Interviewer: The target is dTDP-4-dehydrorhamnose 3,5-epimerase from a Marinimicrobia bacterium.

Target sequence: MELKQIDGGIHIDERGTVSFVNDFQFDQVKRFYTVRNHRSPFIRAWHGHKKEGKYVTVVNGSAIIGAIKIENWDNPSENKDISKFVLSSTKPSILSIPSGYANGMMTLEKDTIIMVFSTSSLEESLKDDIRFDSKQWDIWEIKEK

Starting minibinder sequence: GPLTMAEIAQRRRDKIQERLGEEVPVTAEMLDPEGYAYVLTVEVVGDLADALAVFFRVRAELD

A model of the two together, with the target as the first chain:
Amino acid sequence: MELKQIDGGIHIDERGTVSFVNDFQFDQVKRFYTVRNHRSPFIRAWHGHKKEGKYVTVVNGSAIIGAIKIENWDNPSENKDISKFVLSSTKPSILSIPSGYANGMMTLEKDTIIMVFSTSSLEESLKDDIRFDSKQWDIWEIKEK
Amino acid sequence: GPLTMAEIAQRRRDKIQERLGEEVPVTAEMLDPEGYAYVLTVEVVGDLADALAVFFRVRAELD
């Protein structure tokens, strides 16, 4: 697994729409969940995992997903490889986040639903949850122009 | 008094959790104490496609 956003598409006809990502395979998924915040914008960051990988998609609305490769778990300021992705249900995609990264999510629209597929069981994930302050890597500003 | 949007969402989440739990392993995880938001986690036993089918069927039943 490598850090990568894989784009899909939308098919529309008189019956409705089908959103898809076909150039993709899940691998070793042990659990999945959805995230919906009561308000937006809202930030959930940073969650570091030494063993857990995640596949992330937005099934409704839009979100910013941050990912940072952690080279030094004991000194957060040494980690500089920050990536920022915009995911939207209007352009379906899957973001793969490998183990050894910290992730963060900011929902942008009311009723945004993020769906996450994880390579760890819940029990494994709870033992592998290293938290950093959301402002440690402050990618969350939205520029209005 | 009337329910807030958060309380309405919580009650729906609780109902979905109860119904899903009849068919697949489901737990709630508190994501943010300040928001008291919960995430329903489905543990995949066997095939992911089967767990997803249950998940979407149950949510459609409760819509």

Designer: All structures and binding effects discussed here are computed predictions, not experimental measurements.

Interviewer: The first design carries R57E. What does the binder's Arg57 touch?

Designer: It sits in the second helix and has no lasting contact with the target. With glutamate there, predicted affinity increases greatly, and this becomes the working design. Glu57 makes no steady contact either, but the binder's Leu31 now rests against target Phe42, and its Tyr36 hydrogen-bonds to target His38 and Arg39. The charge reversal may suit a site with several arginines, though any such effect is indirect.

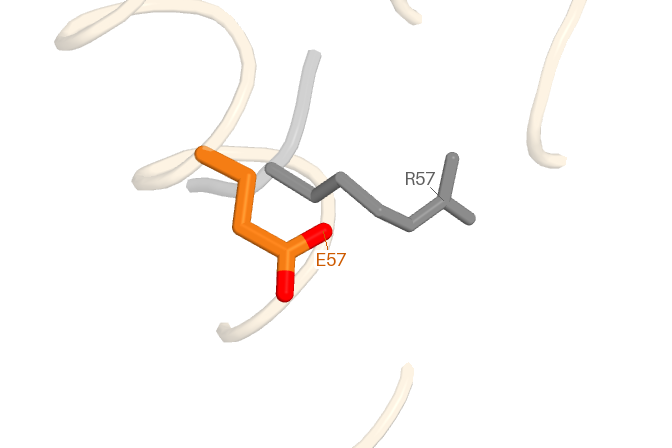
R57E, with the old side chain gray and the new one orange; target residues, blue in these close-ups, are too distant to appear. Dashes in these pictures mark polar contacts in a single prediction; the text counts only contacts that most of the models share.

Interviewer: What about T41V, in the binder's second strand?

Designer: Thr41 lies against the target's Arg31 and Tyr33. The valine version is expected to be a much weaker binder, and it has no reliable placement on the target. Valine is nearly the same shape as threonine but lacks the hydroxyl, so I infer that some polarity matters here.

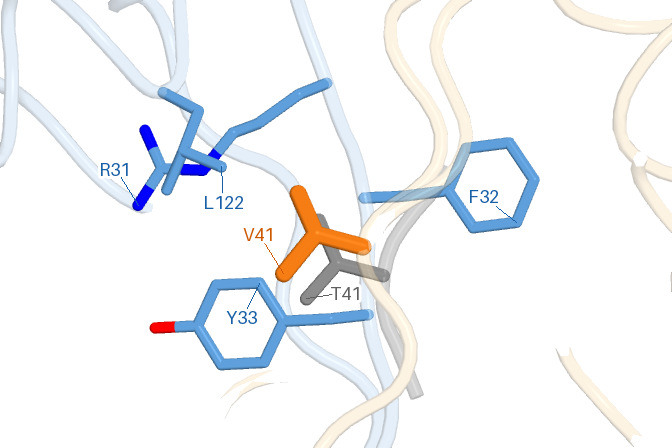
T41V, shown with target Arg31, Phe32, Tyr33 and Leu122.

Interviewer: L52Q changes a leucine in the second helix that meets the target's Phe32 and Phe117. How does it fare?

Designer: Predicted affinity decreases sharply, and the modelled binding position becomes uncertain. Glutamine would put a polar amide against two aromatic rings, where it probably gives up water without finding hydrogen-bond partners.

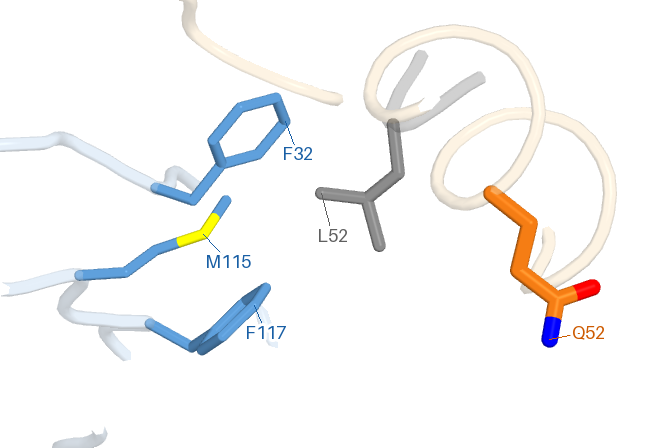
L52Q laid onto the earlier design's pose, with target Phe32, Met115 and Phe117.

Interviewer: Next come two loop changes together, E23D and Y36D. What do the original residues do?

Designer: Glu23 has no persistent target contact. Tyr36 lies against the target's His38 and Arg39, with a backbone hydrogen bond to the histidine and another hydrogen bond to the arginine. Predicted affinity increases, and both changes enter the working design. Asp36 keeps the backbone bond and forms a salt bridge with Arg39, while Asp23 stays out of contact. That charge pairing is a plausible reason, but the two changes cannot be credited separately.

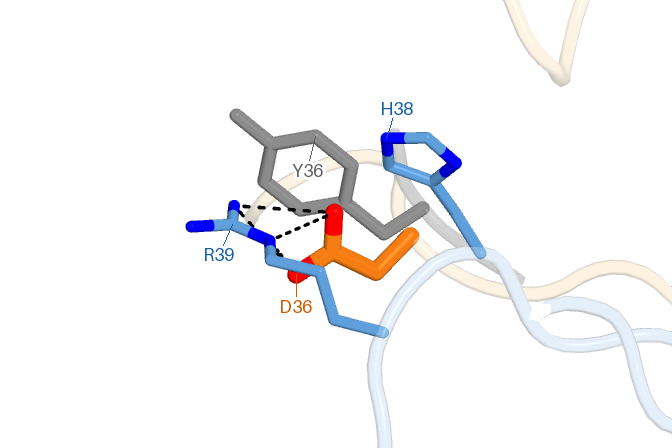
Y36D, shown with target His38 and Arg39.

Interviewer: And L40F, in the second strand?

Designer: Leu40 meets the target through a backbone hydrogen bond to Thr34. The design is expected to be a far weaker binder. Phe40 retains that bond, and the binder's Leu48 gains contact with target Phe117, but its Met5 loses target Arg36. Perhaps the leucine side chain supports the binder's own fold, which a bulkier ring disturbs.

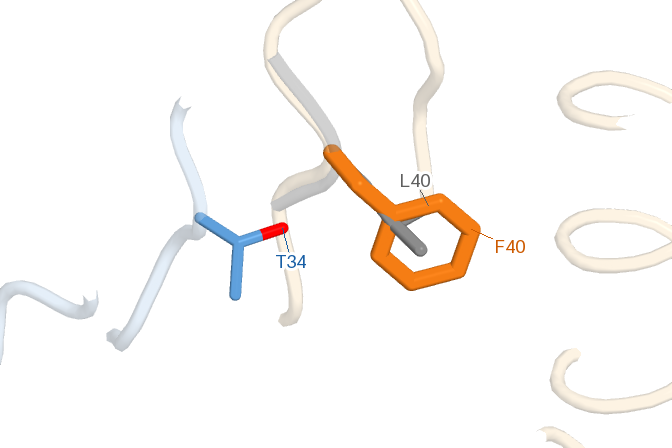
L40F, shown with target Thr34.

Interviewer: A51G removes a methyl group from the second helix, where Ala51 touches the target's Phe32. What follows?

Designer: A large decrease in predicted affinity. Gly51 only grazes Phe32. The binder's Val44 also loses that ring and its Met5 loses target Arg36, although its Asp32 and Leu48 gain contacts with target Phe42 and Phe117, respectively. Glycine tends to destabilize helices, which may matter more than the missing methyl contact.

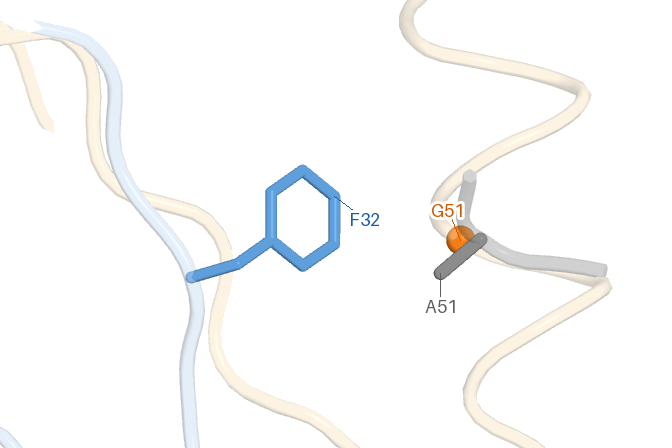
A51G, shown with target Phe32.

Interviewer: Back at Leu40, with its backbone bond to target Thr34, what does L40G do?

Designer: Predicted affinity decreases steeply, and no dependable bound arrangement emerges. Glycine can make the same backbone bond, but it is flexible and has no side chain to pack. Together with the phenylalanine result, this suggests that the strand needs a side chain of about leucine's size and shape.

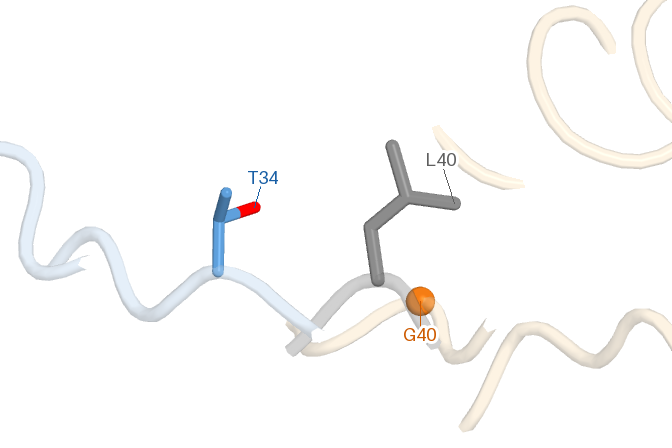
L40G, shown with target Thr34.

Interviewer: V44N falls in the loop just after that strand. What surrounds Val44?

Designer: It makes a backbone hydrogen bond to the target's Lys30 and nestles against Lys30, Arg31 and Phe32. The asparagine design is expected to be a much weaker binder, and how it would sit on the target is unclear. Valine probably fits the nonpolar portions of those residues in a way that an amide cannot.

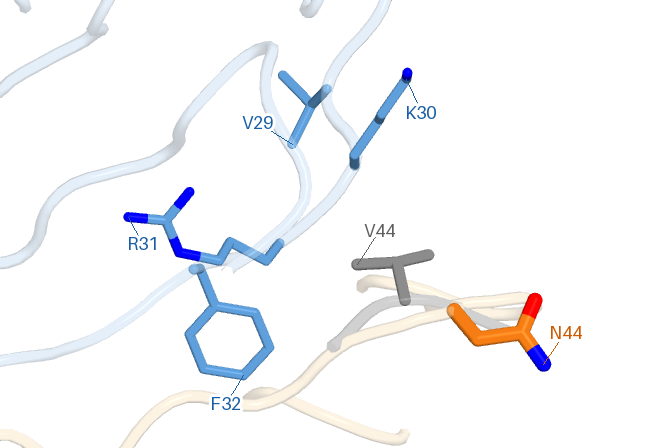
V44N, shown with target Val29, Lys30, Arg31 and Phe32.

Interviewer: How about Y38R? The binder's Tyr38, in the second strand, lies against target Arg36 and shares backbone hydrogen bonding with it.

Designer: Here predicted affinity decreases by a wide margin, with no trustworthy model of the complex. An aromatic ring can pair favorably with arginine. The change removes that ring and brings two positive charges together, and both effects probably hurt.

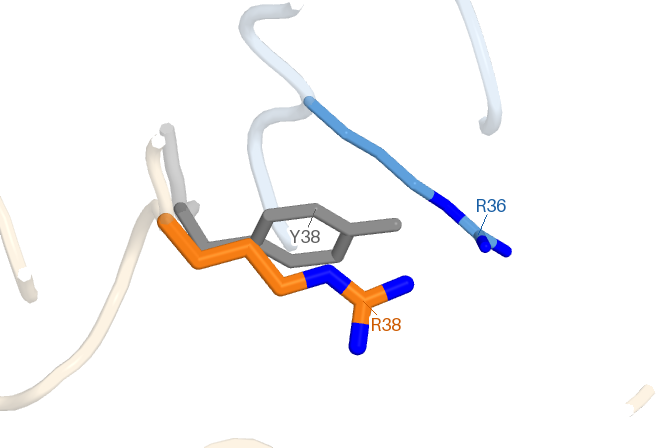
Y38R, shown with target Arg36.

Interviewer: Then there is R12M, in the first helix.

Designer: The binder's Arg12 sits close to the like charge of target Arg36. With methionine, the design is expected to be a stronger binder, and it becomes the working design. Met12 has no steady target contact, so relief of repulsion is the likely explanation. The packing also shifts: binder Leu48 gains target Phe117, binder Leu52 gains target Val18 and Met115, and binder Val44 and Ala51 ease away from target Phe32.

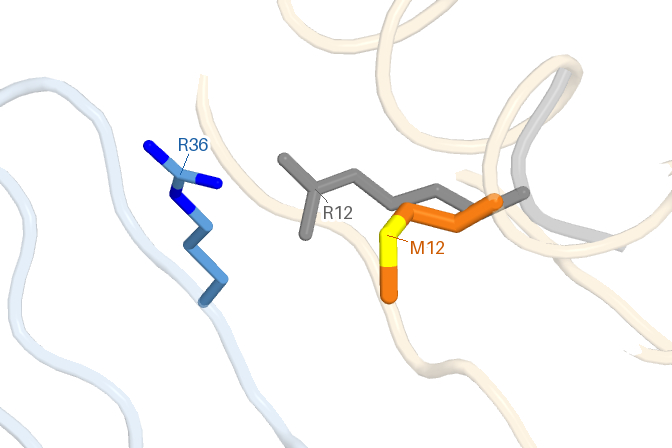
R12M, shown with target Arg36.

Interviewer: Ala51 now only brushes the target's Phe32. What happens with A51E?

Designer: Predicted affinity is essentially unchanged, so the working design keeps alanine. Glu51 brushes the ring just as lightly. Glutamate is comfortable in a helix, which fits the idea that glycine's problem was the backbone, although that comparison predates R12M.

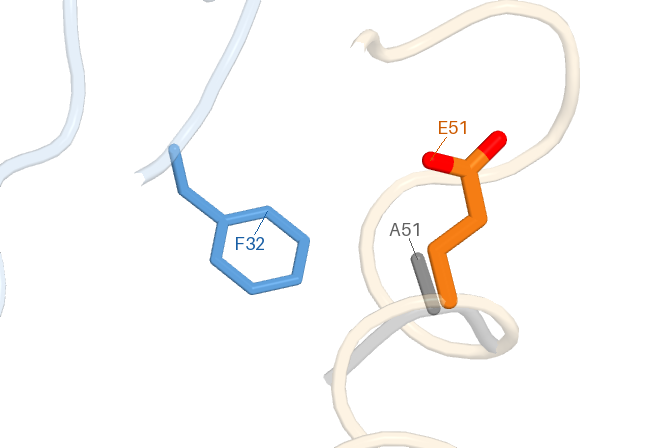
A51E, shown with target Phe32.

Interviewer: Another design combines L40H and L52I. What is being replaced?

Designer: Leu40 has its backbone bond to target Thr34, and Leu52 now touches the target's Val18, Phe20, Phe32, Met115 and Phe117. The pair is expected to make a far weaker binder, and its position on the target is unresolved. Histidine puts a polar ring in the strand, while isoleucine branches nearer the backbone than leucine and may fit the hydrophobic patch poorly. Either or both could be responsible.

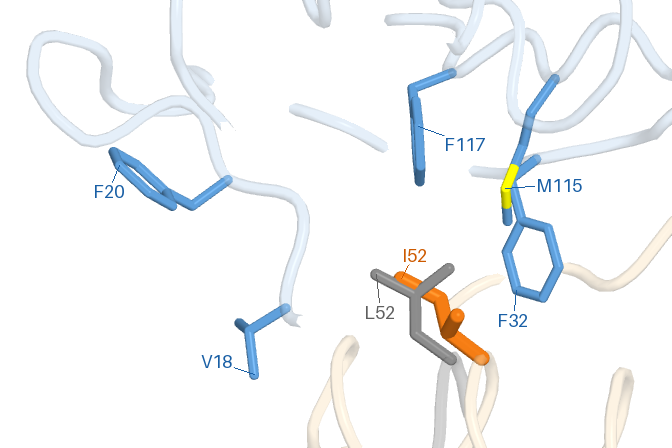
L52I, shown with target Val18, Phe20, Phe32, Met115 and Phe117.

Interviewer: What does T27Q do in the first strand, where Thr27 just reaches the target's Leu122?

Designer: It leaves predicted affinity about where it was, and is not carried forward. The longer Gln27 does settle against Leu122, but a fuller contact at this spot apparently adds little.

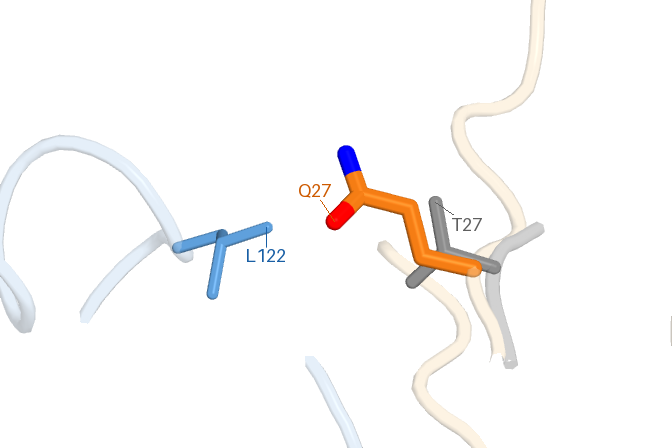
T27Q, shown with target Leu122.

Interviewer: L40F appears again, now with R12M in place. Is Leu40 still bonded to target Thr34 through its backbone?

Designer: It is. Once more, predicted affinity decreases greatly. Phe40 keeps the bond, yet binder Met5 loses target Asn37, binder Leu52 loses target Val18, and binder Phe56 loses target Ile12. Losses in both helices support the inference that this side chain helps position other parts of the binder.

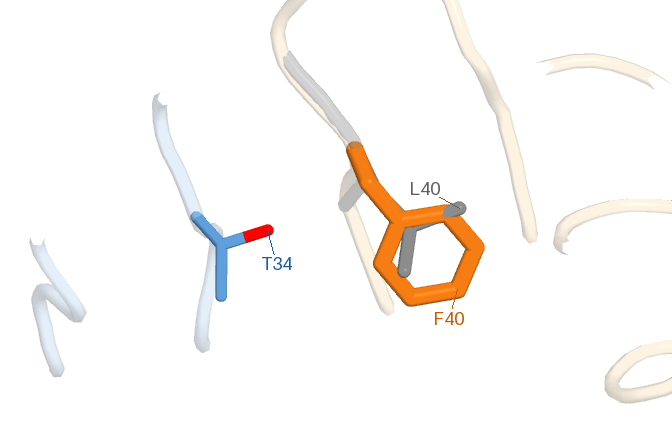
L40F in the design carrying R12M, shown with target Thr34.

Interviewer: Y38I replaces the tyrosine that rests on target Arg36 and pairs with its backbone. How does that compare with the working design?

Designer: It is expected to be a weaker binder. Ile38 preserves the backbone bond but no longer packs against Arg36. Binder Val39 and Arg59 lose target Val35 and Ile113, respectively, while binder Ala51 regains target Phe32. The decrease is milder than with arginine, consistent with losing the ring without adding repulsion.

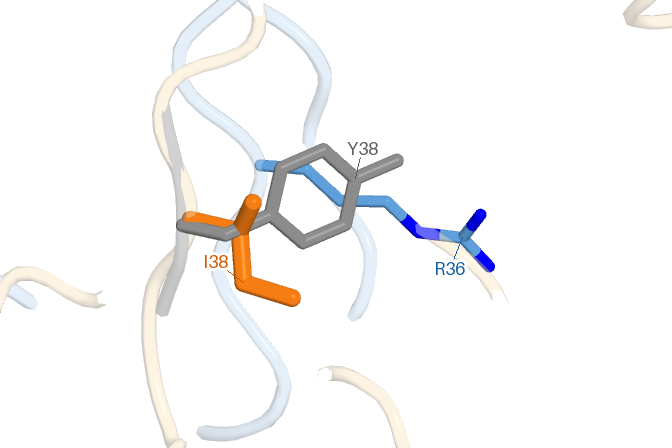
Y38I, shown with target Arg36.

Interviewer: And D63W, at the binder's C-terminus?

Designer: Asp63 makes only glancing contact with the target's Arg36. Predicted affinity holds roughly steady, and the working design stays as it is. Trp63 scarcely meets Arg36 either, and new contacts from binder Ala49 to target Val18 and binder Ala51 to target Phe32 bring no clear benefit. The chain end probably holds a ring too loosely for it to help.

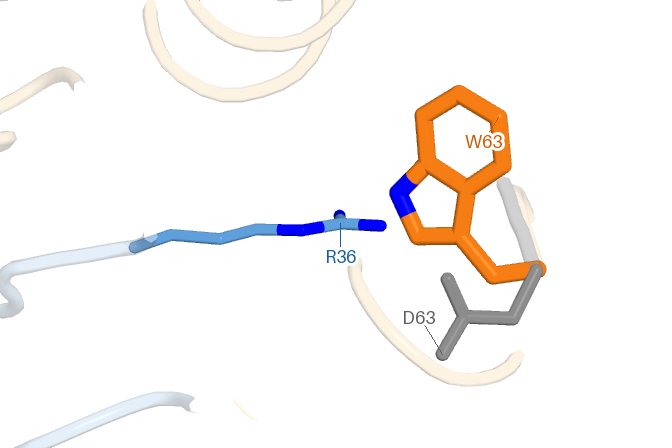
D63W, shown with target Arg36.

Interviewer: What about Y38R together with E43K, both in the second strand?

Designer: Tyr38 has its ring and backbone contacts with target Arg36. Glu43 lies against the target's Ser121 and Leu122 and hydrogen-bonds to the Leu122 backbone. Predicted affinity decreases sharply, and the design finds no convincing bound position. Lysine could not accept that hydrogen bond, but Y38R alone already caused a large decrease, so the effect of E43K is unknown.

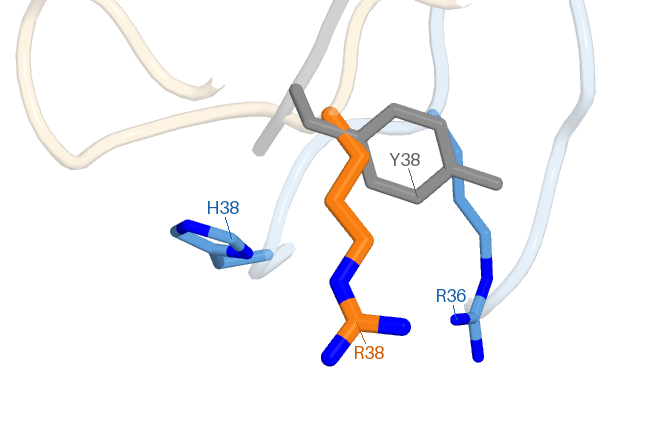
Y38R, shown with target Arg36 and His38.

Interviewer: Which design comes out best overall?

Designer: The one carrying R57E, E23D, Y36D and R12M. It is expected to be a much stronger binder than the starting design, and its interface is predicted with confidence.

Its sequence is: GPLTMAEIAQRMRDKIQERLGEDVPVTAEMLDPEGDAYVLTVEVVGDLADALAVFFEVRAELD

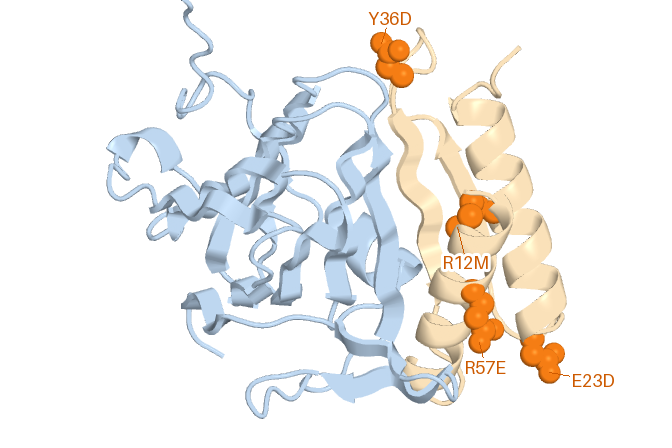
The final complex, with the target pale blue, the binder pale orange and the side chains that differ from the start as orange spheres.

Interviewer: So what does this target want from a binder?

Designer: The predictions favor a strand paired with the target's own, backed by a hydrophobic helix face. Binder positions 36, 38, 40, 42 and 44 make backbone bonds to target His38, Arg36, Thr34, Phe32 and Lys30, respectively. Along that stretch, the preferences are an aromatic ring at 38, leucine at 40, threonine over valine at 41, and nonpolar valine at 44.

On the helix, binder Leu48, Leu52, Phe55 and Phe56 cover a hydrophobic patch that includes target Phe32, Met115 and Phe117. Of these binder positions only 52 is varied, and leucine remains the favored choice.

The predictions also favor less positive charge: a neutral residue at 12, glutamate at 57, and possibly aspartate at 36, although its salt bridge is not a steady feature of the final model. They argue against arginine near target Arg36, amides at 44 or 52, glycine at 40 or 51, and a bulky ring at 40. The larger side chains tried at 27, 51 and 63 make little predicted difference.